The binder covered a patch of a GNAT family acetyltransferase from Bacteroidales where the N-terminal strand and a neighbouring strand lie beside a helix. Aromatic and aliphatic side chains make up the middle of this surface, with charged and polar groups around them. All structures and binding outcomes described here were predicted by computation, and none was measured.

Target sequence: MIRKGIFDDAAAIAEIFNYYVQTSTVIFSNTLLSADDMKQKLAPIVGQFPFYVWEEDGKVLGYCYAHKFHPDPVYAETWELTAYLDKNATGKGIGTKLLRFLIEQCRLAGAHTLVTFVTGGNEPCERMMTSLGFVQTGIIRQSGHKFNQYLDDVIYQLLL

Starting minibinder, 63 residues: SEAAEEEEIRDLRPDSKGLYELIKDDGDPALLAEYRRISANPNASLAELRSLYEKLAAAFEAQ

Here is the predicted structure of the unmutated complex.
């Protein structure tokens, strides 16, 4: 079931985040986060932006939220989206449903432009962005460096 | 926690509105009518709001 994300979800969210940090290029970070580190990361989000989790039988299987794209007030209606699933929850339509709900909550809350960054070559995520109505607006080539390889940031946009 | 539960309960109306918007074209007419009735009642109980949210979430997740 989809529900509002809360600070007490930080430990479960950190586990999902750290899995992808250690095992993939989908997160451009090498730093593992504690539950407290994740609470600090969530602090500007909780109560400020749409933030939801998918929970089954007391287990968080995925999370998503919006956050500021840029601190300058002219960007106040431009939000960046983040979403990740537990490794065992993929391929079941959960990610698409989470993002459809998040997008609707962003629209109701007054967002005008939604932005997300996808690792170059992540075809499942790119297909999901397109299925949700996002359009690719650019590529920042070789902006990341992880596992001794350079990685591209592909930029997707949804106008609301 | 108790504070987190109270915050979730206070947020049920906007979250139910988002779910309603996602299902309103294809959803069960009885559920859509229940949403419209409860959303028009500023004095709906927390139990009613929670029950409505769960029904809307289940309907959306079943798509």
């Amino acid at each position: 079931m989809i529900r509002k994300g809360i600070f007490d979800d930080a430990a479960a969210i950190a586990e999902i985040f750290n899995y992808y940090v250690q095992t993939s290029t989908v997160i451009f970070s090498n730093t593992l986060l504690s539950a407290d580190d994740m609470k600090q990361k969530l602090a500007p989000i909780v109560g400020q932006f749409p933030f939801y989790v998918w929970e089954e039988d007391g287990k968080v299987l995925g999370y998503c939220y919006a956050h500021k794209f840029h601190p300058d007030p002219v960007y106040a209606e431009t939000w960046e989206l983040t979403a990740y699933l537990d490794k065992n929850a993929t391929g079941k339509g959960i990610g698409t449903k989470l993002l459809r709900f998040l997008i609707e909550q962003c629209r109701l809350a007054g967002a005008h432009t939604l932005v997300t960054f996808v690792t170059g070559g992540n075809e499942p995520c790119e297909r999901m962005m397109t299925s949700l109505g996002f359009v690719q607006t650019g590529i920042i080539r070789q902006s990341g460096h992880k596992f001794n390889q350079y990685l591209d940031d592909v930029i997707y946009q949804l106008l609301l | 926690s108790e504070a987190a539960e109270e915050e979730e309960i206070r947020d049920l109306r906007p979250d139910s509105k988002g779910l309603y918007e996602l299902i309103k074209d294809d959803g069960d007419p009885a559920l859509l009518a229940e949403y419209r009735r409860i959303s028009a009642n500023p004095n709906a109980s927390l139990a009613e709001l929670r029950s409505l949210y769960e029904k809307l979430a289940a309907a959306f997740e079943a798509q």

From the binder's first helix, Asp15 formed a salt bridge with target Lys4, hydrogen-bonded to target Tyr52 and Gln105, and lay against target Phe101. Binder Leu19 and Leu22 also met that phenylalanine. From the third helix, Phe60 rested among target Ile2, Lys97 and Arg100, while binder Tyr53 and Glu61 hydrogen-bonded to the backbone of target Ile2. Each candidate carried binder substitutions made on the working design, the best so far, and was compared with it.

The first candidate carried Glu7→Gln and Leu49→His, and predicted binding went up. Neither position, in the first and third helices respectively, held a steady target contact before or after. Elsewhere, binder Glu21 lost a close approach to the like charge of target Glu104, and binder Asp11 stopped packing against target Lys4. Less repulsion may have helped, but the contacts offered no direct explanation. Both substitutions were carried forward.

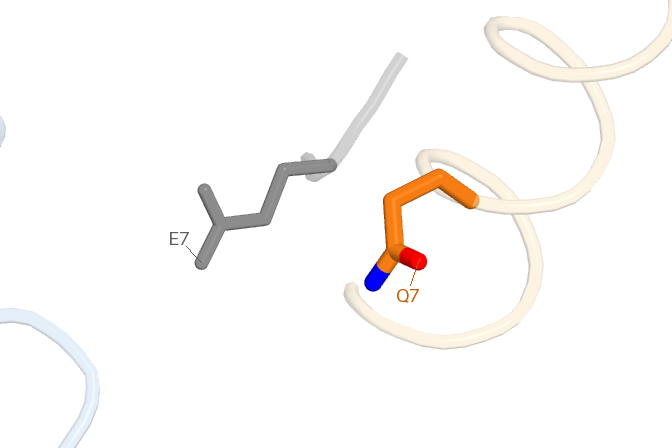
Glu7→Gln with the old binder laid onto the new pose, the old side chain gray and the new orange; target residues, blue in close-ups, are too distant to appear. Each close-up shows one of several predicted models, with close polar atoms joined by dashes; the text follows the consensus of the predictions, so the two can differ.

The expected effect of Leu19→Gly, Phe60→His and Gln63→Ser was a large drop in target engagement. No reliable pose emerged, so new contacts could not be read. The first two substitutions removed hydrophobic surface that had met target Phe101 and Ile2, and the third shortened the terminal residue that had hydrogen-bonded to target Arg100. Any of these losses could have contributed.

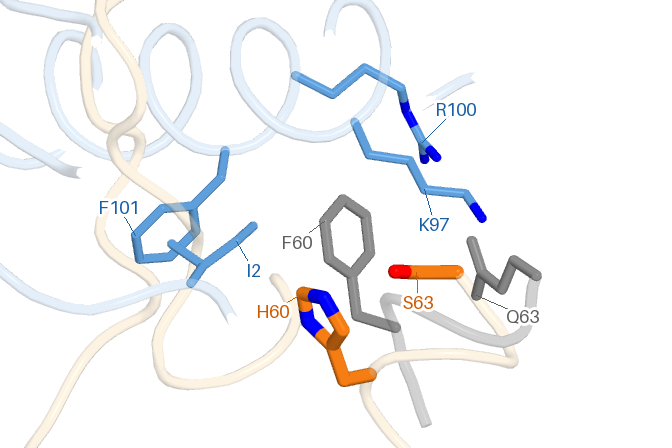
Phe60→His and Gln63→Ser laid onto the earlier pose, with target Ile2, Lys97, Arg100 and Phe101.

In terms of modelled binding, Pro14→Asn, Asp15→Tyr and Tyr53→Met made the binder far inferior to the working design. Asn14 kept the backbone hydrogen bond to target Gln105. Tyr15 still touched target Tyr52 and Phe101 and reached the backbone of target Ile2, but gave up the aspartate's salt bridge and hydrogen bonds. Met53, lacking a hydroxyl, lost its hold on the target strand. The new contacts apparently could not replace the old polar network.

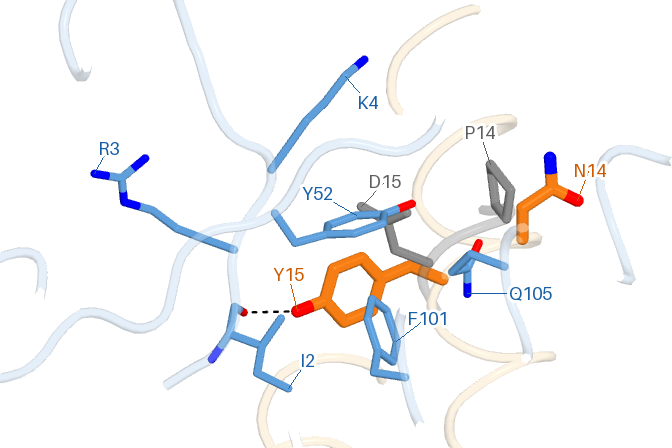
Asp15→Tyr and Pro14→Asn near target Ile2, Lys4, Tyr52, Phe101 and Gln105.

With Leu19→Tyr and Phe60→Ile, computed binding fell sharply, and the binder could not be placed with confidence. Tyrosine may have crowded target Phe101, where leucine had fitted, or branched isoleucine may have failed to fill the ring's place beside target Ile2 and Lys97.

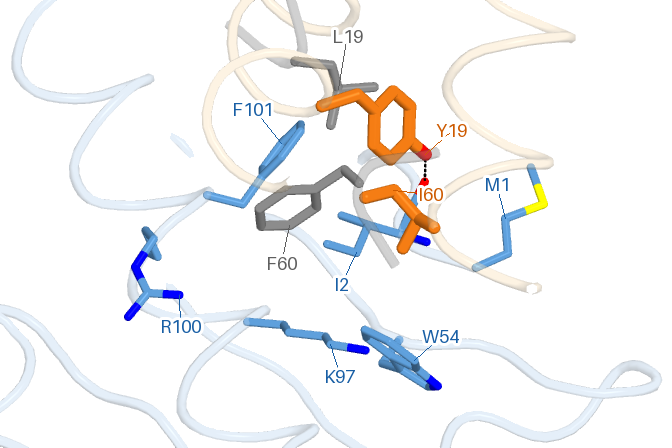
Phe60→Ile and Leu19→Tyr with target Ile2, Trp54, Lys97, Arg100 and Phe101.

Glu21→Ala with Leu22→Tyr greatly reduced predicted engagement and left the pose uncertain. Both original first-helix residues had leaned on target Glu104, and Leu22 also on target Phe101. A larger, hydroxyl-bearing ring plausibly fitted that space poorly, although the pair did not separate the two effects.

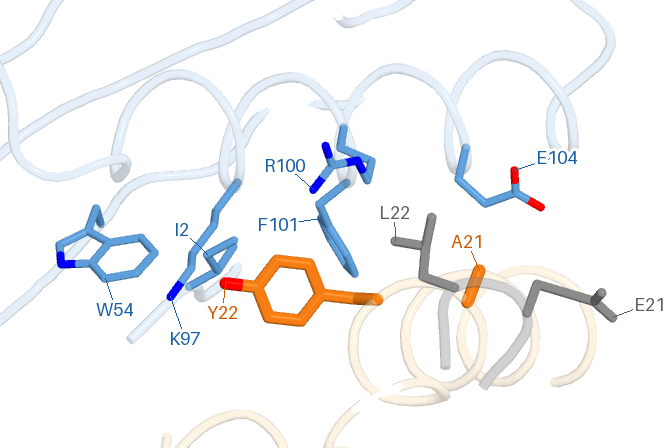
Leu22→Tyr and Glu21→Ala with target Lys97, Arg100, Phe101 and Glu104.

For expected binding, Ile9→Lys, Glu21→Met and Gly27→Ala left the binder on par with the working design, which was retained. Met21 lay against target Glu104 as the glutamate had, suggesting that this contact did not need an acid. Binder position 9 and loop position 27 made no lasting target contact in either form.

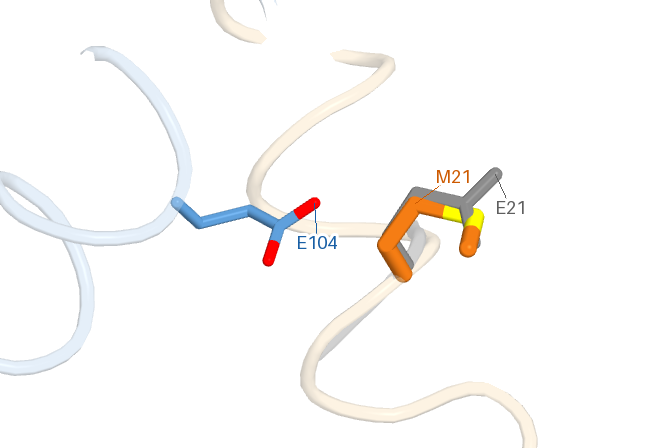
Glu21→Met beside target Glu104.

On introducing Lys17→Arg, Leu22→Ser and Glu54→Asp, modelled binding went down steeply, with no dependable pose. Binder Lys17 had rested on target Leu108, and binder Glu54 had only grazed target Met1. Small, polar serine would leave part of target Phe101 uncovered, making the loss of Leu22 a reasonable but unproven cause.

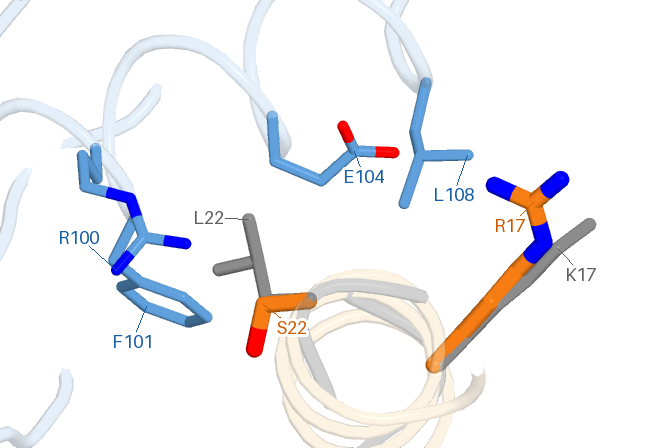
Leu22→Ser and Lys17→Arg laid onto the earlier pose, with target Arg100, Phe101, Glu104 and Leu108.

Together, Pro14→Val, Glu54→His and Ala58→Glu improved computed engagement. Val14 preserved the backbone hydrogen bond to target Gln105. Binder His54 settled against target Met1, which the glutamate had only brushed, and Glu58 gained a glancing contact there. Binder Asp11 again packed against target Lys4, while binder Glu21 again neared the like charge of target Glu104. Replacing proline may have eased the first helix, but credit belonged to the set, and all three entered the working design.

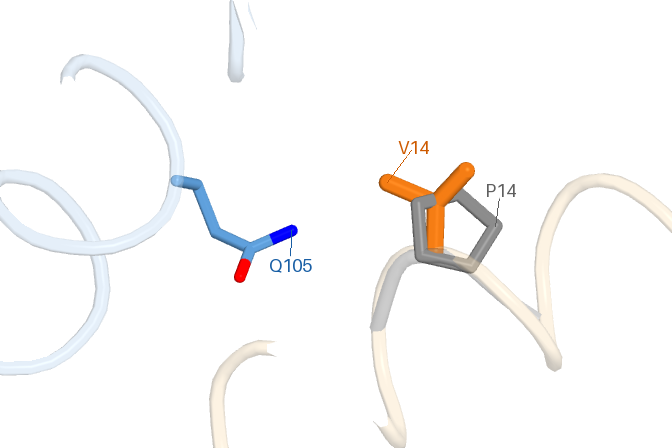
Pro14→Val beside target Gln105.

A candidate with Asp15→Gly, Gly18→Asn and Tyr53→Val was predicted to bind far less well than the new working design and gave no trustworthy pose. It lacked the side chains that had bonded to target Lys4, Tyr52, Gln105 and the Ile2 backbone. It also added bulk at binder position 18, where glycine had skimmed the target helix and room was probably scarce.

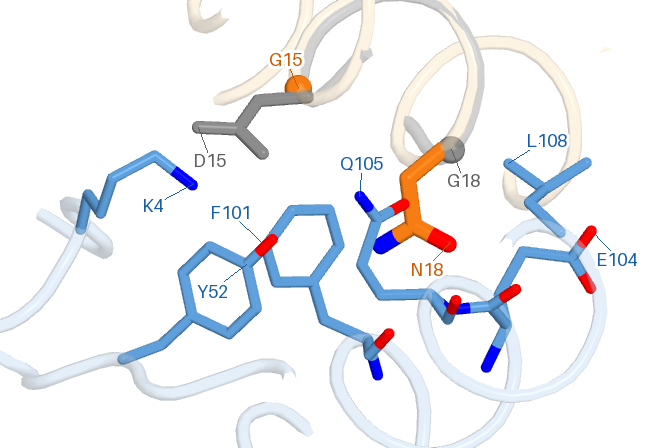
Asp15→Gly and Gly18→Asn laid onto the earlier pose, with target Lys4, Tyr52, Phe101, Glu104, Gln105 and Leu108.

After Lys17→Arg and Glu21→Met, expected binding stayed put, and neither was kept. Arg17 lay on target Leu108 as lysine had, both offering a long aliphatic stem. Met21 maintained contact with target Glu104 and removed the like-charge pairing, with no evident net benefit.

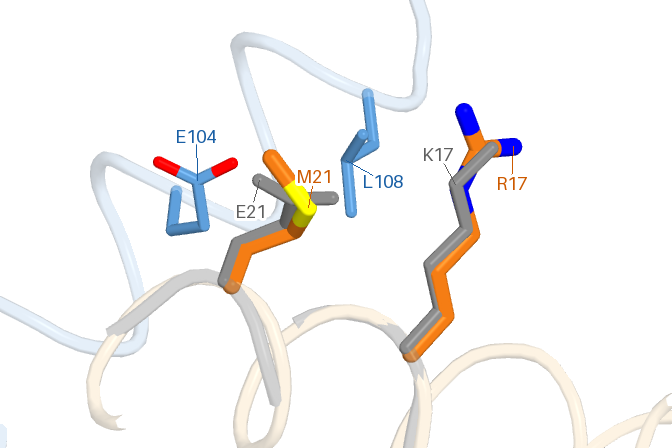
Glu21→Met and Lys17→Arg with target Glu104 and Leu108.

The modelled effect of Asp15→Ala, Glu21→Gly and Tyr53→Glu was severely reduced engagement, without a credible pose. Alanine could not reproduce the aspartate's bonds to target Lys4, Tyr52 and Gln105, and glutamate was a poor substitute for a hydroxyl directed at the backbone of target Ile2. Glycine may also have loosened the binder's helix opposite target Glu104.

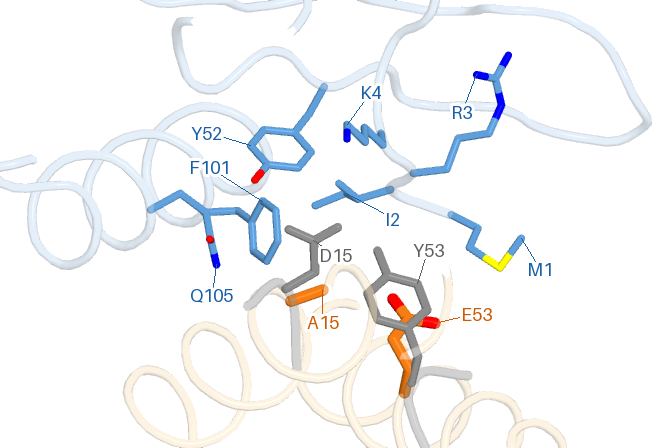
Asp15→Ala and Tyr53→Glu with target Ile2, Lys4, Tyr52, Phe101 and Gln105.

In predicted binding, Val14→Ala, Glu21→Pro and Phe60→Tyr made the binder inferior to the working design. Ala14 retained the backbone bond to target Gln105, and Pro21 still touched target Glu104. Tyr60 stayed against target Ile2 and Lys97 and hydrogen-bonded to the latter's backbone, but lost contact with target Arg100. That trade, or strain from proline within a helix, could have accounted for the decline.

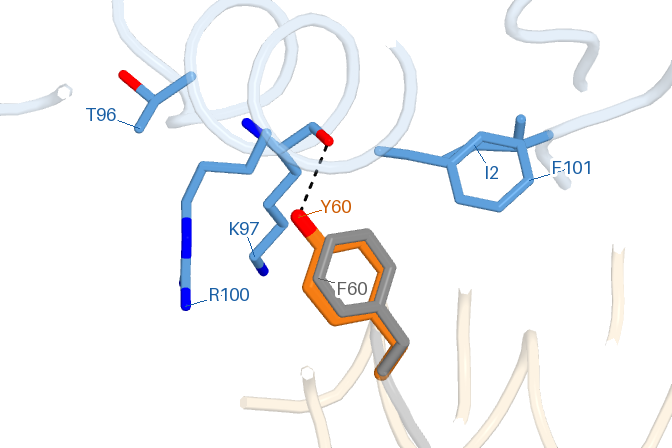
Phe60→Tyr among target Ile2, Thr96, Lys97, Arg100 and Phe101.

With Asp15→Asn and Glu58→Asp, computed binding went down. Asn15 kept the packing and the hydrogen bonds to target Tyr52 and Gln105, but the neutral amide lost the salt bridge to target Lys4. Asp58 lost a faint contact with target Met1. The missing charge seemed the likelier cause, even though binder Asp11 now formed its own salt bridge with that lysine.

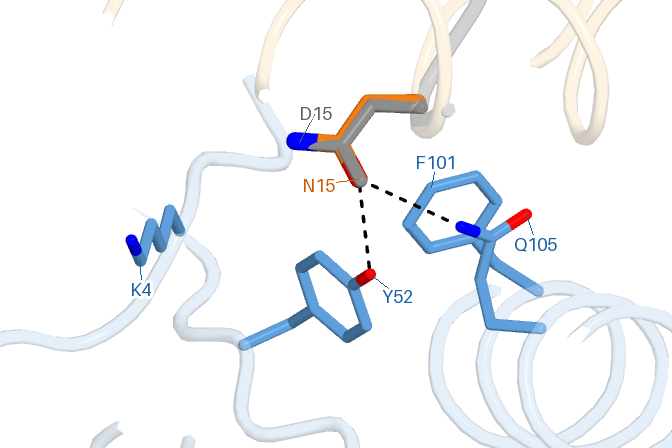
Asp15→Asn with target Lys4, Tyr52, Phe101 and Gln105.

His54→Glu, Glu58→Ala and Ala62→Ser gave predicted engagement comparable to the working design and were not adopted. Binder Glu54 packed against target Met1 as histidine had, while Ala58 and Ser62 made no stable contact. Because this candidate restored the starting residues at 54 and 58, it pointed tentatively to Val14 as the source of the earlier gain.

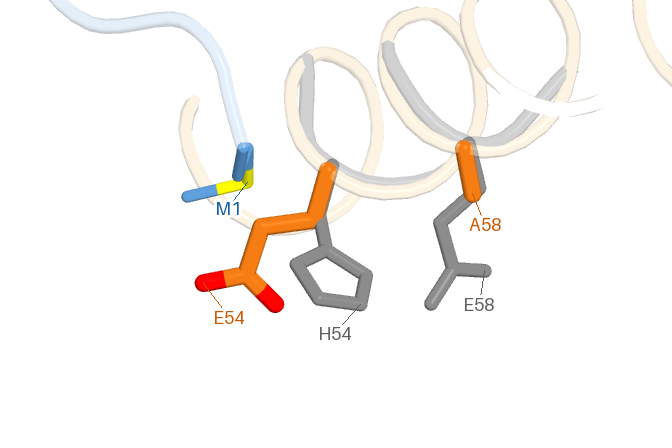
His54→Glu and Glu58→Ala beside target Met1.

As for Asp11→Trp, His54→Ile and Glu58→Leu, they left the binder behind the working design in expected affinity. Trp11 still met target Lys4 and Ile54 still met target Met1, while Leu58 held no steady contact. These small contact changes explained little, though losing an acid near the lysine or exposing hydrophobic side chains may have been costly.

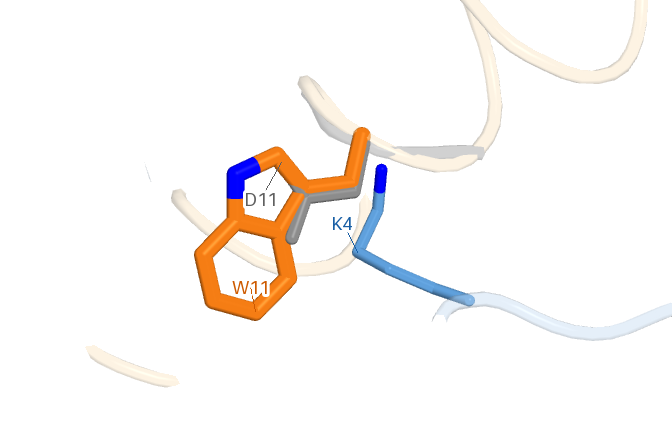
Asp11→Trp beside target Lys4.

With His54→Trp, Phe60→Trp and Glu61→Tyr, modelled binding dropped heavily and no convincing pose remained. Binder Glu61 had touched target Met1 and Trp54 and hydrogen-bonded to target Ile2 and Lys97. Enlarging it along with its third-helix neighbours probably overfilled this end of the interface.

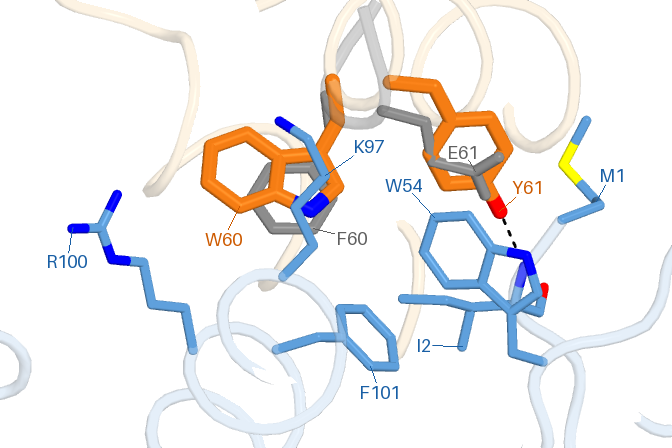
Glu61→Tyr and Phe60→Trp with target Met1, Ile2, Trp54, Lys97 and Arg100.

The best design overall carried Glu7→Gln, Pro14→Val, Leu49→His, Glu54→His and Ala58→Glu. It was predicted to bind far better than the starting design, with a confidently modelled interface.

Final sequence: SEAAEEQEIRDLRVDSKGLYELIKDDGDPALLAEYRRISANPNASLAEHRSLYHKLAEAFEAQ

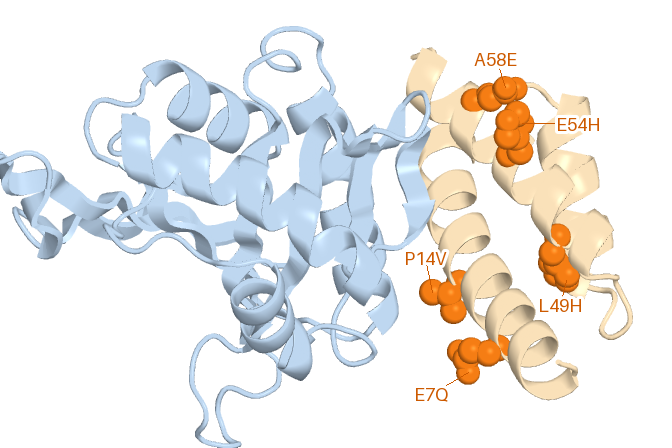
The final complex, with the target pale blue, the binder pale orange and side chains that differ from the start as orange spheres.

The predictions favored a binder with aspartate at position 15, a short acid able to engage target Lys4, Tyr52 and Gln105 at once. Around it they favored leucines at 19 and 22 against target Phe101, phenylalanine at 60 among target Ile2, Lys97 and Arg100, and Tyr53 and Glu61 bonding to the target's N-terminal strand. Every candidate that altered one of these binder positions fared worse, though always with other substitutions present, so the individual requirements remained inferences. Valine at 14, glycine at 18 and the Gln7 and His49 pair appeared worth keeping.

The edge of the interface was more forgiving, accepting lysine or arginine at binder position 17, glutamate or methionine at 21, histidine or glutamate at 54, and glutamate or alanine at 58. The predictions disfavored candidates that neutralized Asp15, shrank or enlarged the central hydrophobic side chains, put glycine or proline at 21, or loaded the edge with several bulky hydrophobic residues at once.